The target is an OTU domain-containing protein from durum wheat: MSEFRAQLGSFGLKIVEVTADGNCFFRAMGDQLEGDEGQHIKYREMVVHYILEHREEFEPFIEDEVPFDDYCDSMMKDGTWAGNMELQAGSLVTGRNICIHMLNSPRWYINNFSGREASNMVHLSYHHGEHYNSVRLTEDPCQDRFQCSQHQQQCSNESERLKEIFKQISL

The starting design is a 78-residue minibinder: PKEALREIIEELKKADPDTDKSTIKEIYKVFRFNFNVSKEDKKIVRQLFFIVYFAKDKGKKSEAIQQLIAYLESLANQ

This is the structural model for those sequences.
């Protein structure tokens, strides 16, 4: 953890830890989009409903011997780990590209949107092949949902700073 | 079985980042239905096909196609 924090710190970024349970991707999305990891139920539901609505796109890529409806029922349950399919659907249903930071490894991008359709990118960190956390600017004043709503103008300016930092660390 | 795998490889050699998604999906379905390979091999092949299918970056798609061809050729030669 300390080495990973140092790596991100060199770019002006920090890890905001979310609860280490099977909901961590959805908790990290909640933190990124609303400043509240407690919103994980909403994001899980959005993602699974998107997959259900786009069955023909996703069904071929589920594990053999697992019926599509059983896969979706399982993914709707609290604590089920998100995989690549949920990350892809999460980007599409939220309208946000995703950057995944990894220790001593190239960043991984899910870039579904370009140009004027691209929103501010979601930044996550991925740990030991099993856990996601949220990544924010080091100086981000939004540590919880109440502070975030009070500092909305400053959070907007920090979005522009994040774009500058991202440009410096290169794609 | 190995002849079908070589047919899949030849179809993938014709593919590029602009290849239609339906073509990629059909090639993958032929793999899914025709091969009794290890669970780990299935997972790797599925992940590579997922990248080829969903990624927008042409460099990533091209790289994934080449990795997929090489991996399947390794399986075909066992």
């Amino acid at each position: 953890m300390s080495e990973f924090r140092a790596q991100l710190g060199s770019f002006g970024l920090k890890i905001v830890e979310v609860t280490a349970d099977g909901n961590c991707f959805f908790r990290a999305m909640g933190d990124q989009l609303e400043g509240d990891e407690g919103q994980h139920i909403k994001y899980r539901e959005m993602v699974v409903h998107y997959i259900l609505e786009h069955r023909e796109e996703f069904e071929p890529f589920i594990e053999d011997e697992v019926p599509f409806d059983d896969y979706c029922d399982s993914m709707m349950k609290d604590g089920t780990w998100a995989g690549n399919m949920e990350l892809q659907a999460g980007s599409l249903v939220t309208g946000r590209n995703i950057c995944i930071h990894m220790l001593n490894s190239p960043r991984w991008y899910i870039n579904n949107f370009s140009g004027r359709e691209a929103s501010n990118m979601v930044h996550l960190s991925y740990h030991h092949g099993e856990h996601y956390n949220s990544v924010r600017l080091t100086e981000d004043p939004c540590q919880d949902r109440f502070q975030c709503s009070q500092h909305q103008q400053q959070c907007s300016n920090e979005s522009e700073r994040l774009k500058e930092i991202f440009k410096q660390i290169s794609l | 079985p190995k002849e079908a795998l070589r047919e899949i490889i030849e179809e993938l050699k014709k593919a590029d980042p602009d290849t239609d998604k339906s073509t990629i999906k059909e090639i993958y379905k032929v793999f899914r239905f025709n091969f009794n390979v290890s669970k780990e091999d299935k997972k790797i092949v599925r992940q590579l096909f997922f990248i080829v299918y969903f990624a927008k970056d042409k460099g990533k798609k091209s790289e994934a196609i080449q990795q997929l061809i090489a991996y399947l050729e390794s399986l075909a030669n066992q």

The binder's second and third helices meet a target stretch from Glu56 to Asp64, where acidic residues flank Phe58, Pro60 and Phe61. The site extends to the target's Asn84, Met85, Gln88 and the region around Trp108. All structures and effects on binding here are computed, and none has been tested experimentally. Each step mutates the binder, beginning from the running best.

How is the predicted favourability of binding affected by Arg46→Met/Phe50→Val?

Prediction: It falls sharply. In helix 3, Arg46 lies against the target's Phe61 and Glu63, and Phe50 against Phe61, Asn84, Met85 and Gln88. Methionine only grazes the surface, and the smaller valine keeps just Phe61 and Gln88. The binder shifts, breaking its Arg32 salt bridge to the target's Asp64. Poorer filling of this patch is a likely cause.

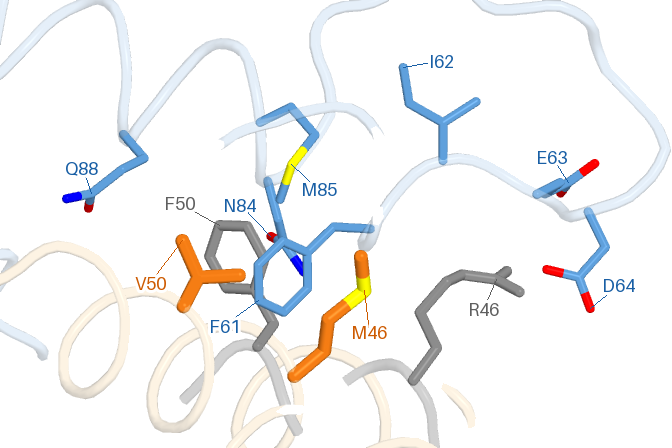
Phe50→Val and Arg46→Met near target Phe61, Glu63 and Gln88, with old side chains gray, new ones orange and target residues blue. The close-ups each come from a single predicted structure, whose polar contacts are dashed; the discussion ignores those that don't recur across predictions.

Relative to the running best, would Arg46→Lys/Phe54→Val be expected to raise or lower binding?

Prediction: Lower it greatly. The variant cannot be placed on the target with confidence. Lysine preserves the charge, but valine gives up a helix 3 ring that touches the target's Glu57, Phe58, Phe61 and Gln88, plausibly the costlier change.

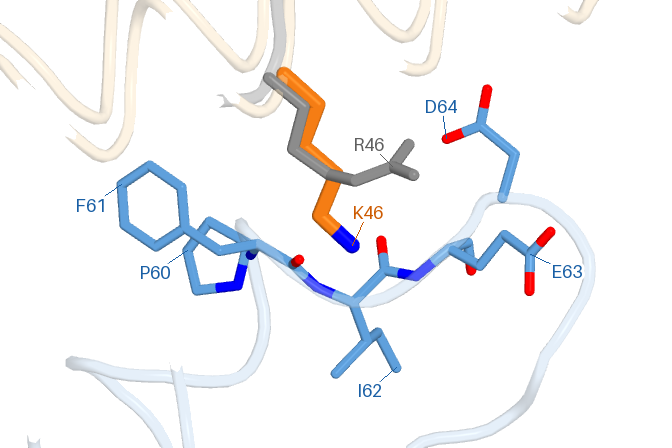
Arg46→Lys, laid onto the earlier pose, beside target Phe61 and Glu63.

Is Glu7→Gln/Arg32→Lys expected to be affinity-enhancing or affinity-reducing?

Prediction: Neither, so the starting design stays. Position 7, in helix 1, has no stable contact either way. In helix 2, lysine retains Arg32's hydrogen bonds to the backbone of target Pro60 and Ile62, though the Asp64 salt bridge becomes a simple contact. Those backbone bonds may be what matters.

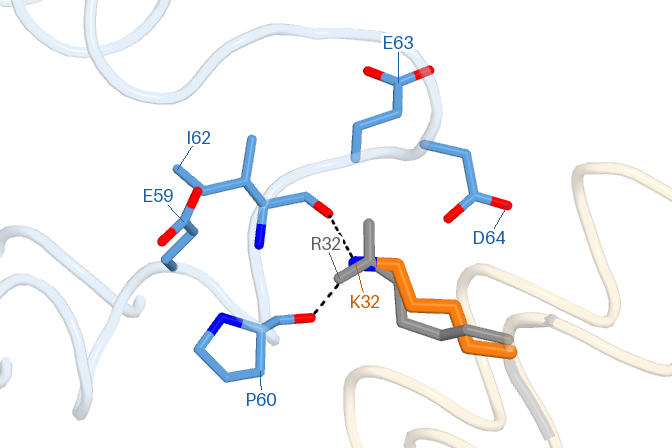
Arg32→Lys beside target Pro60, Ile62 and Asp64.

I hope you don't mind my asking, but does Lys25→Gly/Phe50→Tyr reduce the binder's modelled hold?

Prediction: Yes, severely, and no reliable binding arrangement emerges. Glycine removes a side chain that bonds to the target's Glu56 backbone and rests on Pro60, and it may destabilise helix 2. Tyrosine brings a hydroxyl into Phe50's closely packed site. Either could be responsible.

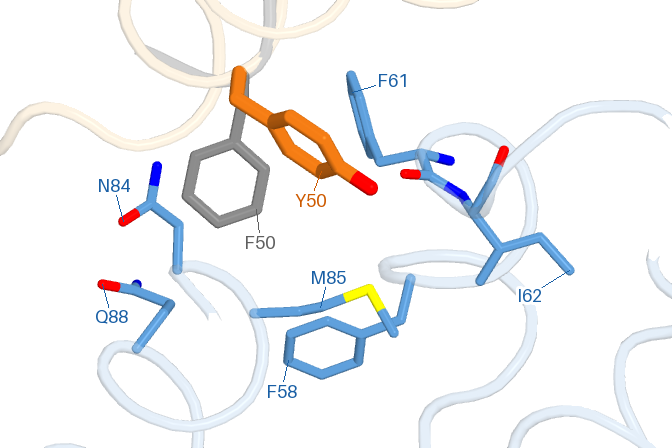
Phe50→Tyr, laid onto the earlier pose, among target Phe61, Asn84, Met85 and Gln88.

State whether Ala64→Leu/Gln67→Ile is predicted to be favourable or unfavourable for binding.

Prediction: Favourable, and this becomes the running best. Neither original helix 4 residue touches the target consistently. Now Ile67 packs against its Glu158, Ser159 and Leu162, while Leu64 brushes Leu162. The binder also shifts, bringing its Ile51 onto target Phe166. The larger nonpolar side chains appear to open a second area of contact.

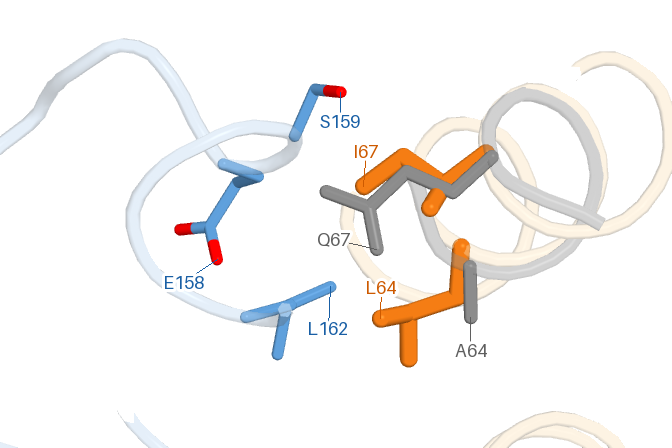
Gln67→Ile and Ala64→Leu, with the old binder laid onto the new pose, near target Glu158, Ser159 and Leu162.

What does Lys43→Arg/Phe49→Trp do to the computed favourability of binding?

Prediction: It is essentially unaffected, and the pair is not kept. In helix 3, arginine loses Lys43's contact with target Leu171, and tryptophan skims target Phe61 just as phenylalanine does. Both positions seem peripheral.

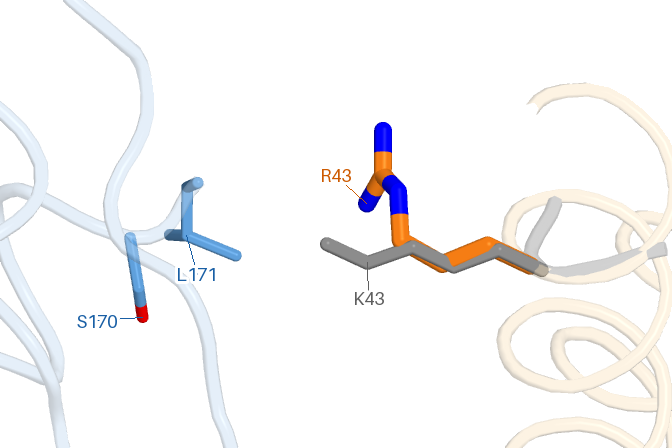
Lys43→Arg near target Ser170 and Leu171.

Would Lys25→Gln/Phe49→Leu be expected to raise or lower binding?

Prediction: Lower it, by a wide margin. Yet Gln25 keeps lysine's contacts with target Glu56 and Pro60, and Leu49 still skims Phe61. The binder's Tyr28 moves from Phe61 to Pro60, and its Arg32 loses the bond to Pro60. Removing positive charge near an acidic surface may contribute, but the contacts do not explain so large a drop.

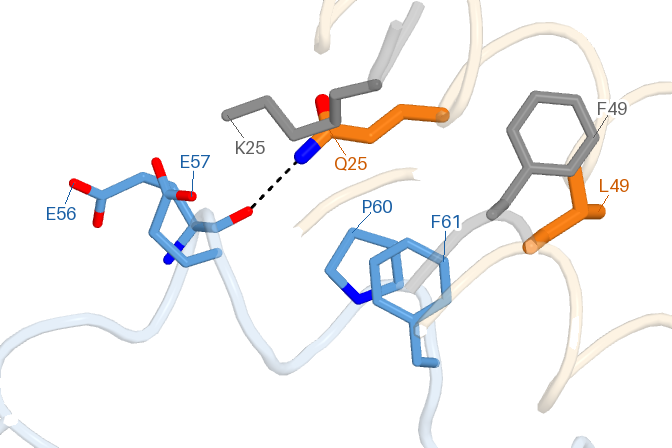
Lys25→Gln and Phe49→Leu near target Glu56, Pro60 and Phe61.

Is Ile51→Asn/Lys60→Gln expected to enhance or reduce affinity?

Prediction: Enhance it, giving a new running best. Ile51, in helix 3, packs against target Trp108 and Phe166. Asparagine keeps Phe166 and hydrogen-bonds to Asn84, while the binder's Leu64 takes up Trp108. In helix 4, Gln60 bonds to the target's Tyr109 backbone, a contact that Lys60 makes in the starting design but has since lost. Both amides find partners, which probably outweighs the loss of Lys25's bond to target Glu56.

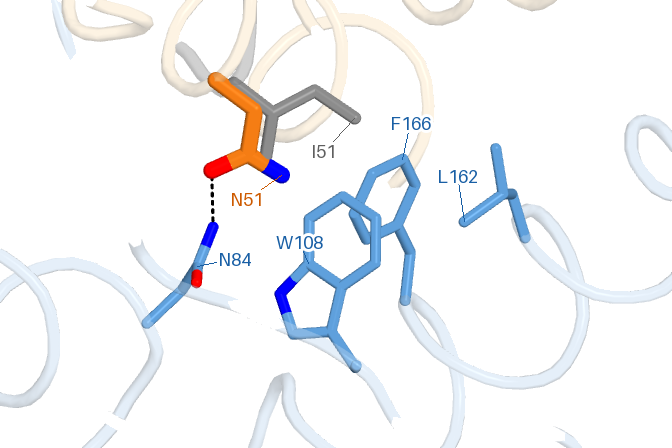
Ile51→Asn among target Asn84, Trp108 and Phe166.

Does Gln47→Glu/Ser74→Glu loosen the binder's modelled hold?

Prediction: No, the hold is much the same, and the running best stays. Position 47, in helix 3, trades packing on target Ser170 for a hydrogen bond to Asn84, apparently an even exchange. Position 74, in helix 4, makes no lasting contact before or after.

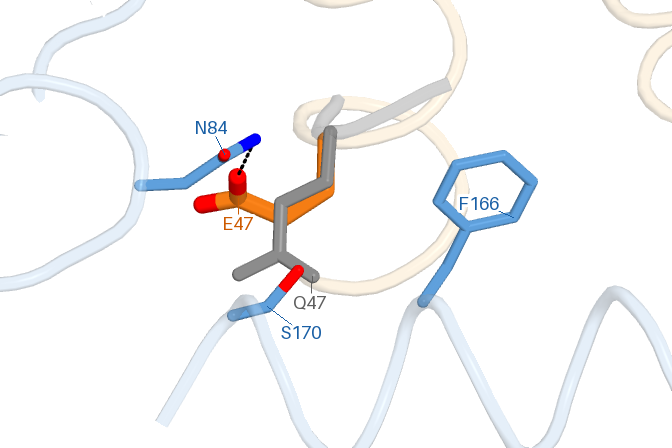
Gln47→Glu near target Asn84 and Ser170.

State whether Leu48→Val/Lys56→Ile is likely to favour binding.

Prediction: It is unfavourable. Val48, in helix 3, still reaches target Phe166, but isoleucine in the following loop abandons Lys56's contact with Asn112. The binder's Lys58 takes over there, and its Gln60 switches from the target's Tyr109 backbone to that of Asn111. This rearranged polar edge may fit less well.

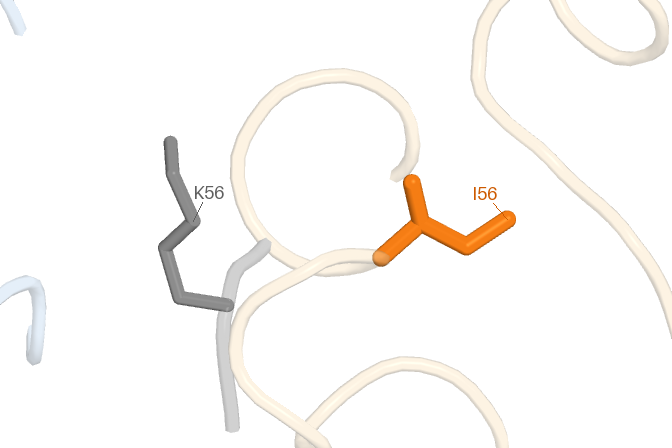
Lys56→Ile, with the old binder laid onto the new pose and no target residue close enough to draw.

How does the predicted favourability of binding respond to Arg32→Phe/Tyr53→Pro?

Prediction: It drops steeply, and the complex has no dependable geometry. Phenylalanine cannot supply Arg32's hydrogen bonds or salt bridge. Proline removes Tyr53's hydrogen bond to target Glu57 and its packing on Phe61, and probably distorts helix 3.

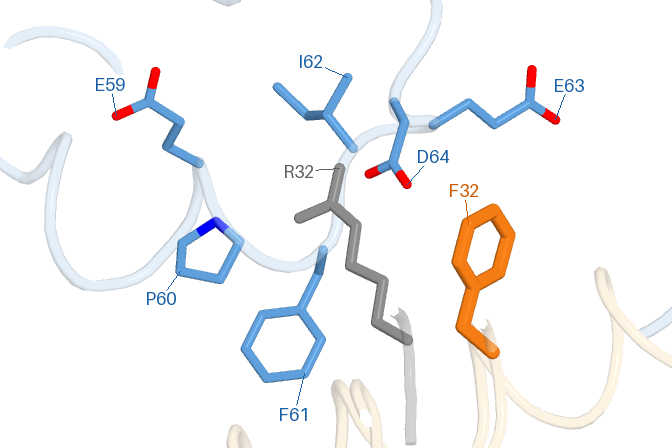
Arg32→Phe beside target Pro60, Ile62 and Asp64.

Relative to the running best, should we expect Pro17→Asn/Ser74→Glu to raise or lower binding?

Prediction: Neither, and the pair is set aside. Loop position 17 stays clear of the target. Glu74 comes near the target's like-charged Glu160, with no evident net penalty.

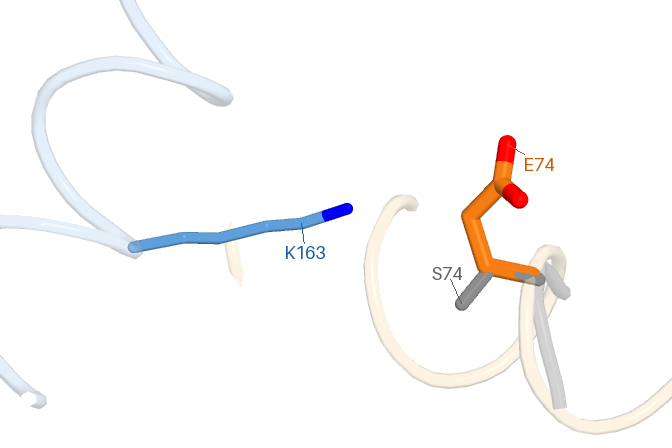
Ser74→Glu near target Lys163.

Is Tyr53→Met/Asp57→Tyr expected to be affinity-enhancing or affinity-reducing?

Prediction: Strongly reducing. Methionine keeps target Phe61 but loses Glu57. In the binder's loop, Asp57 only grazes target Asn111, whereas tyrosine packs against Asn111 and Ser114 and bonds to the backbone of Phe113 and Ser114. Meanwhile the binder's Gln60 lets go of Tyr109. The new contacts apparently cannot repay these losses.

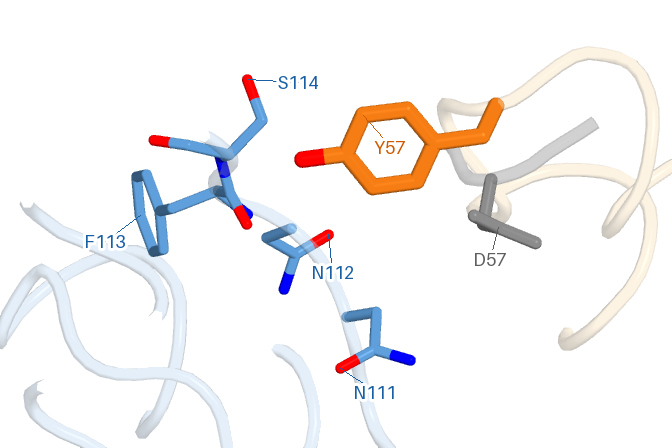
Asp57→Tyr beside target Asn111, Phe113 and Ser114.

May I ask whether Tyr53→Leu/Tyr71→Gln weakens the modelled hold?

Prediction: Yes, it does. Leucine also keeps target Phe61 while losing Glu57, and the binder's Lys21 loses its salt bridge to that same glutamate. In helix 4, Gln71 gives up only a faint contact with target Lys163. The recurring loss suggests that Tyr53's hydroxyl matters, although no step changes it alone.

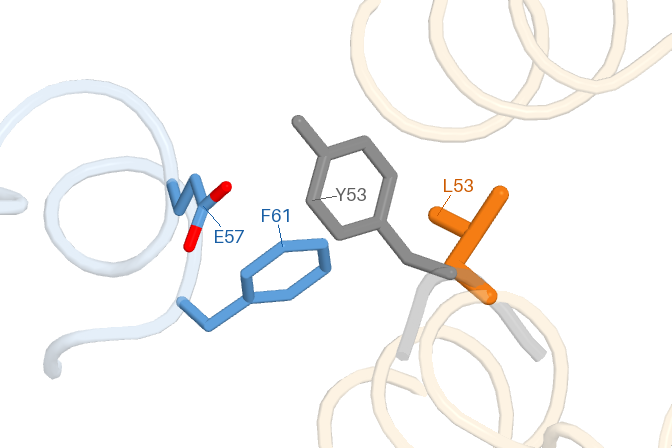
Tyr53→Leu beside target Glu57 and Phe61.

State whether Lys43→Gln/Phe54→Arg looks favourable or unfavourable for predicted binding.

Prediction: Unfavourable. Arg54 forms a salt bridge with target Glu57 but surrenders the ring's packing on Phe58 and Leu92. Gln43 loses lysine's contact with target Ser170 and its bond to the Leu171 backbone. A charge pair seems a poor substitute for nonpolar packing here.

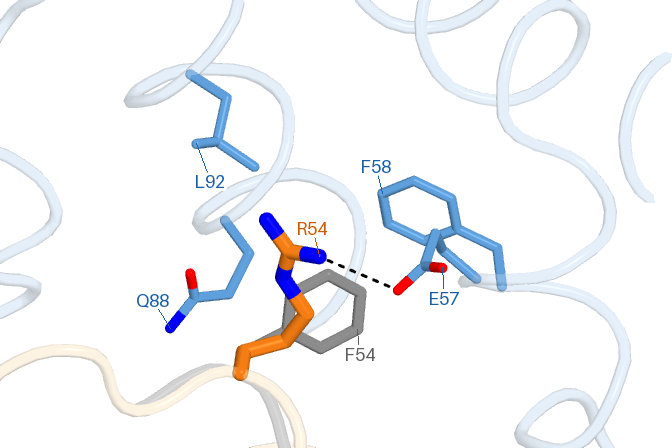
Phe54→Arg among target Glu57, Phe58, Gln88 and Leu92.

How is the computed favourability of binding affected by Phe54→Tyr/Ala70→Asn?

Prediction: It goes down a great deal. Tyrosine keeps target Phe58 and Gln88 but loses Glu57 and Leu92, and the binder's Lys56 leaves Asn112. In helix 4, Asn70 loses only a glancing contact with target Lys163. The pocket at position 54 may not accommodate a hydroxyl.

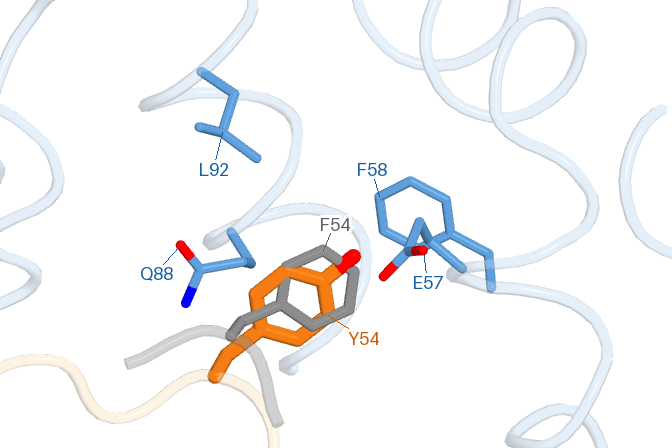
Phe54→Tyr among target Glu57, Phe58, Gln88 and Leu92.

The overall best carries Ile51→Asn/Lys60→Gln/Ala64→Leu/Gln67→Ile. It has a confidently modelled interface and is predicted to bind far better than the start.

Its sequence is: PKEALREIIEELKKADPDTDKSTIKEIYKVFRFNFNVSKEDKKIVRQLFFNVYFAKDKGQKSELIQILIAYLESLANQ

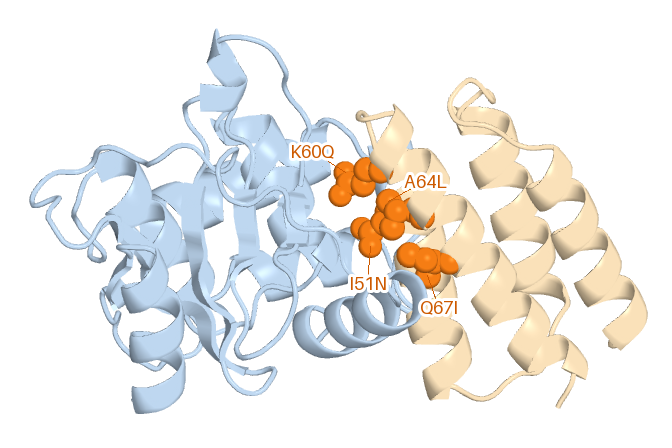
The final complex, with the target pale blue, the binder pale orange and side chains that differ from the start as orange spheres.

What does this target want from a binder? The predictions favor an aromatic core on helix 3: Phe50 and Phe54 against the target's Phe58 and Gln88 region, and Tyr53 touching Phe61 while hydrogen-bonding to Glu57. Around it they favor basic binder residues at 21, 25, 32 and 46, facing the acidic stretch, with either arginine or lysine at 32.

They also favor nonpolar side chains at binder positions 64 and 67, against the target's Trp108, Leu162 and Phe166, and amides at 51 and 60 that bond to Asn84 and the Tyr109 backbone. Because mutations come in pairs, each position's share remains an inference. The modelled results argue against shrinking the core rings, adding hydroxyls or charge at 50 or 54, putting glycine or proline in the contacting helices, and trading the Tyr53 hydrogen bond for contacts at the rim.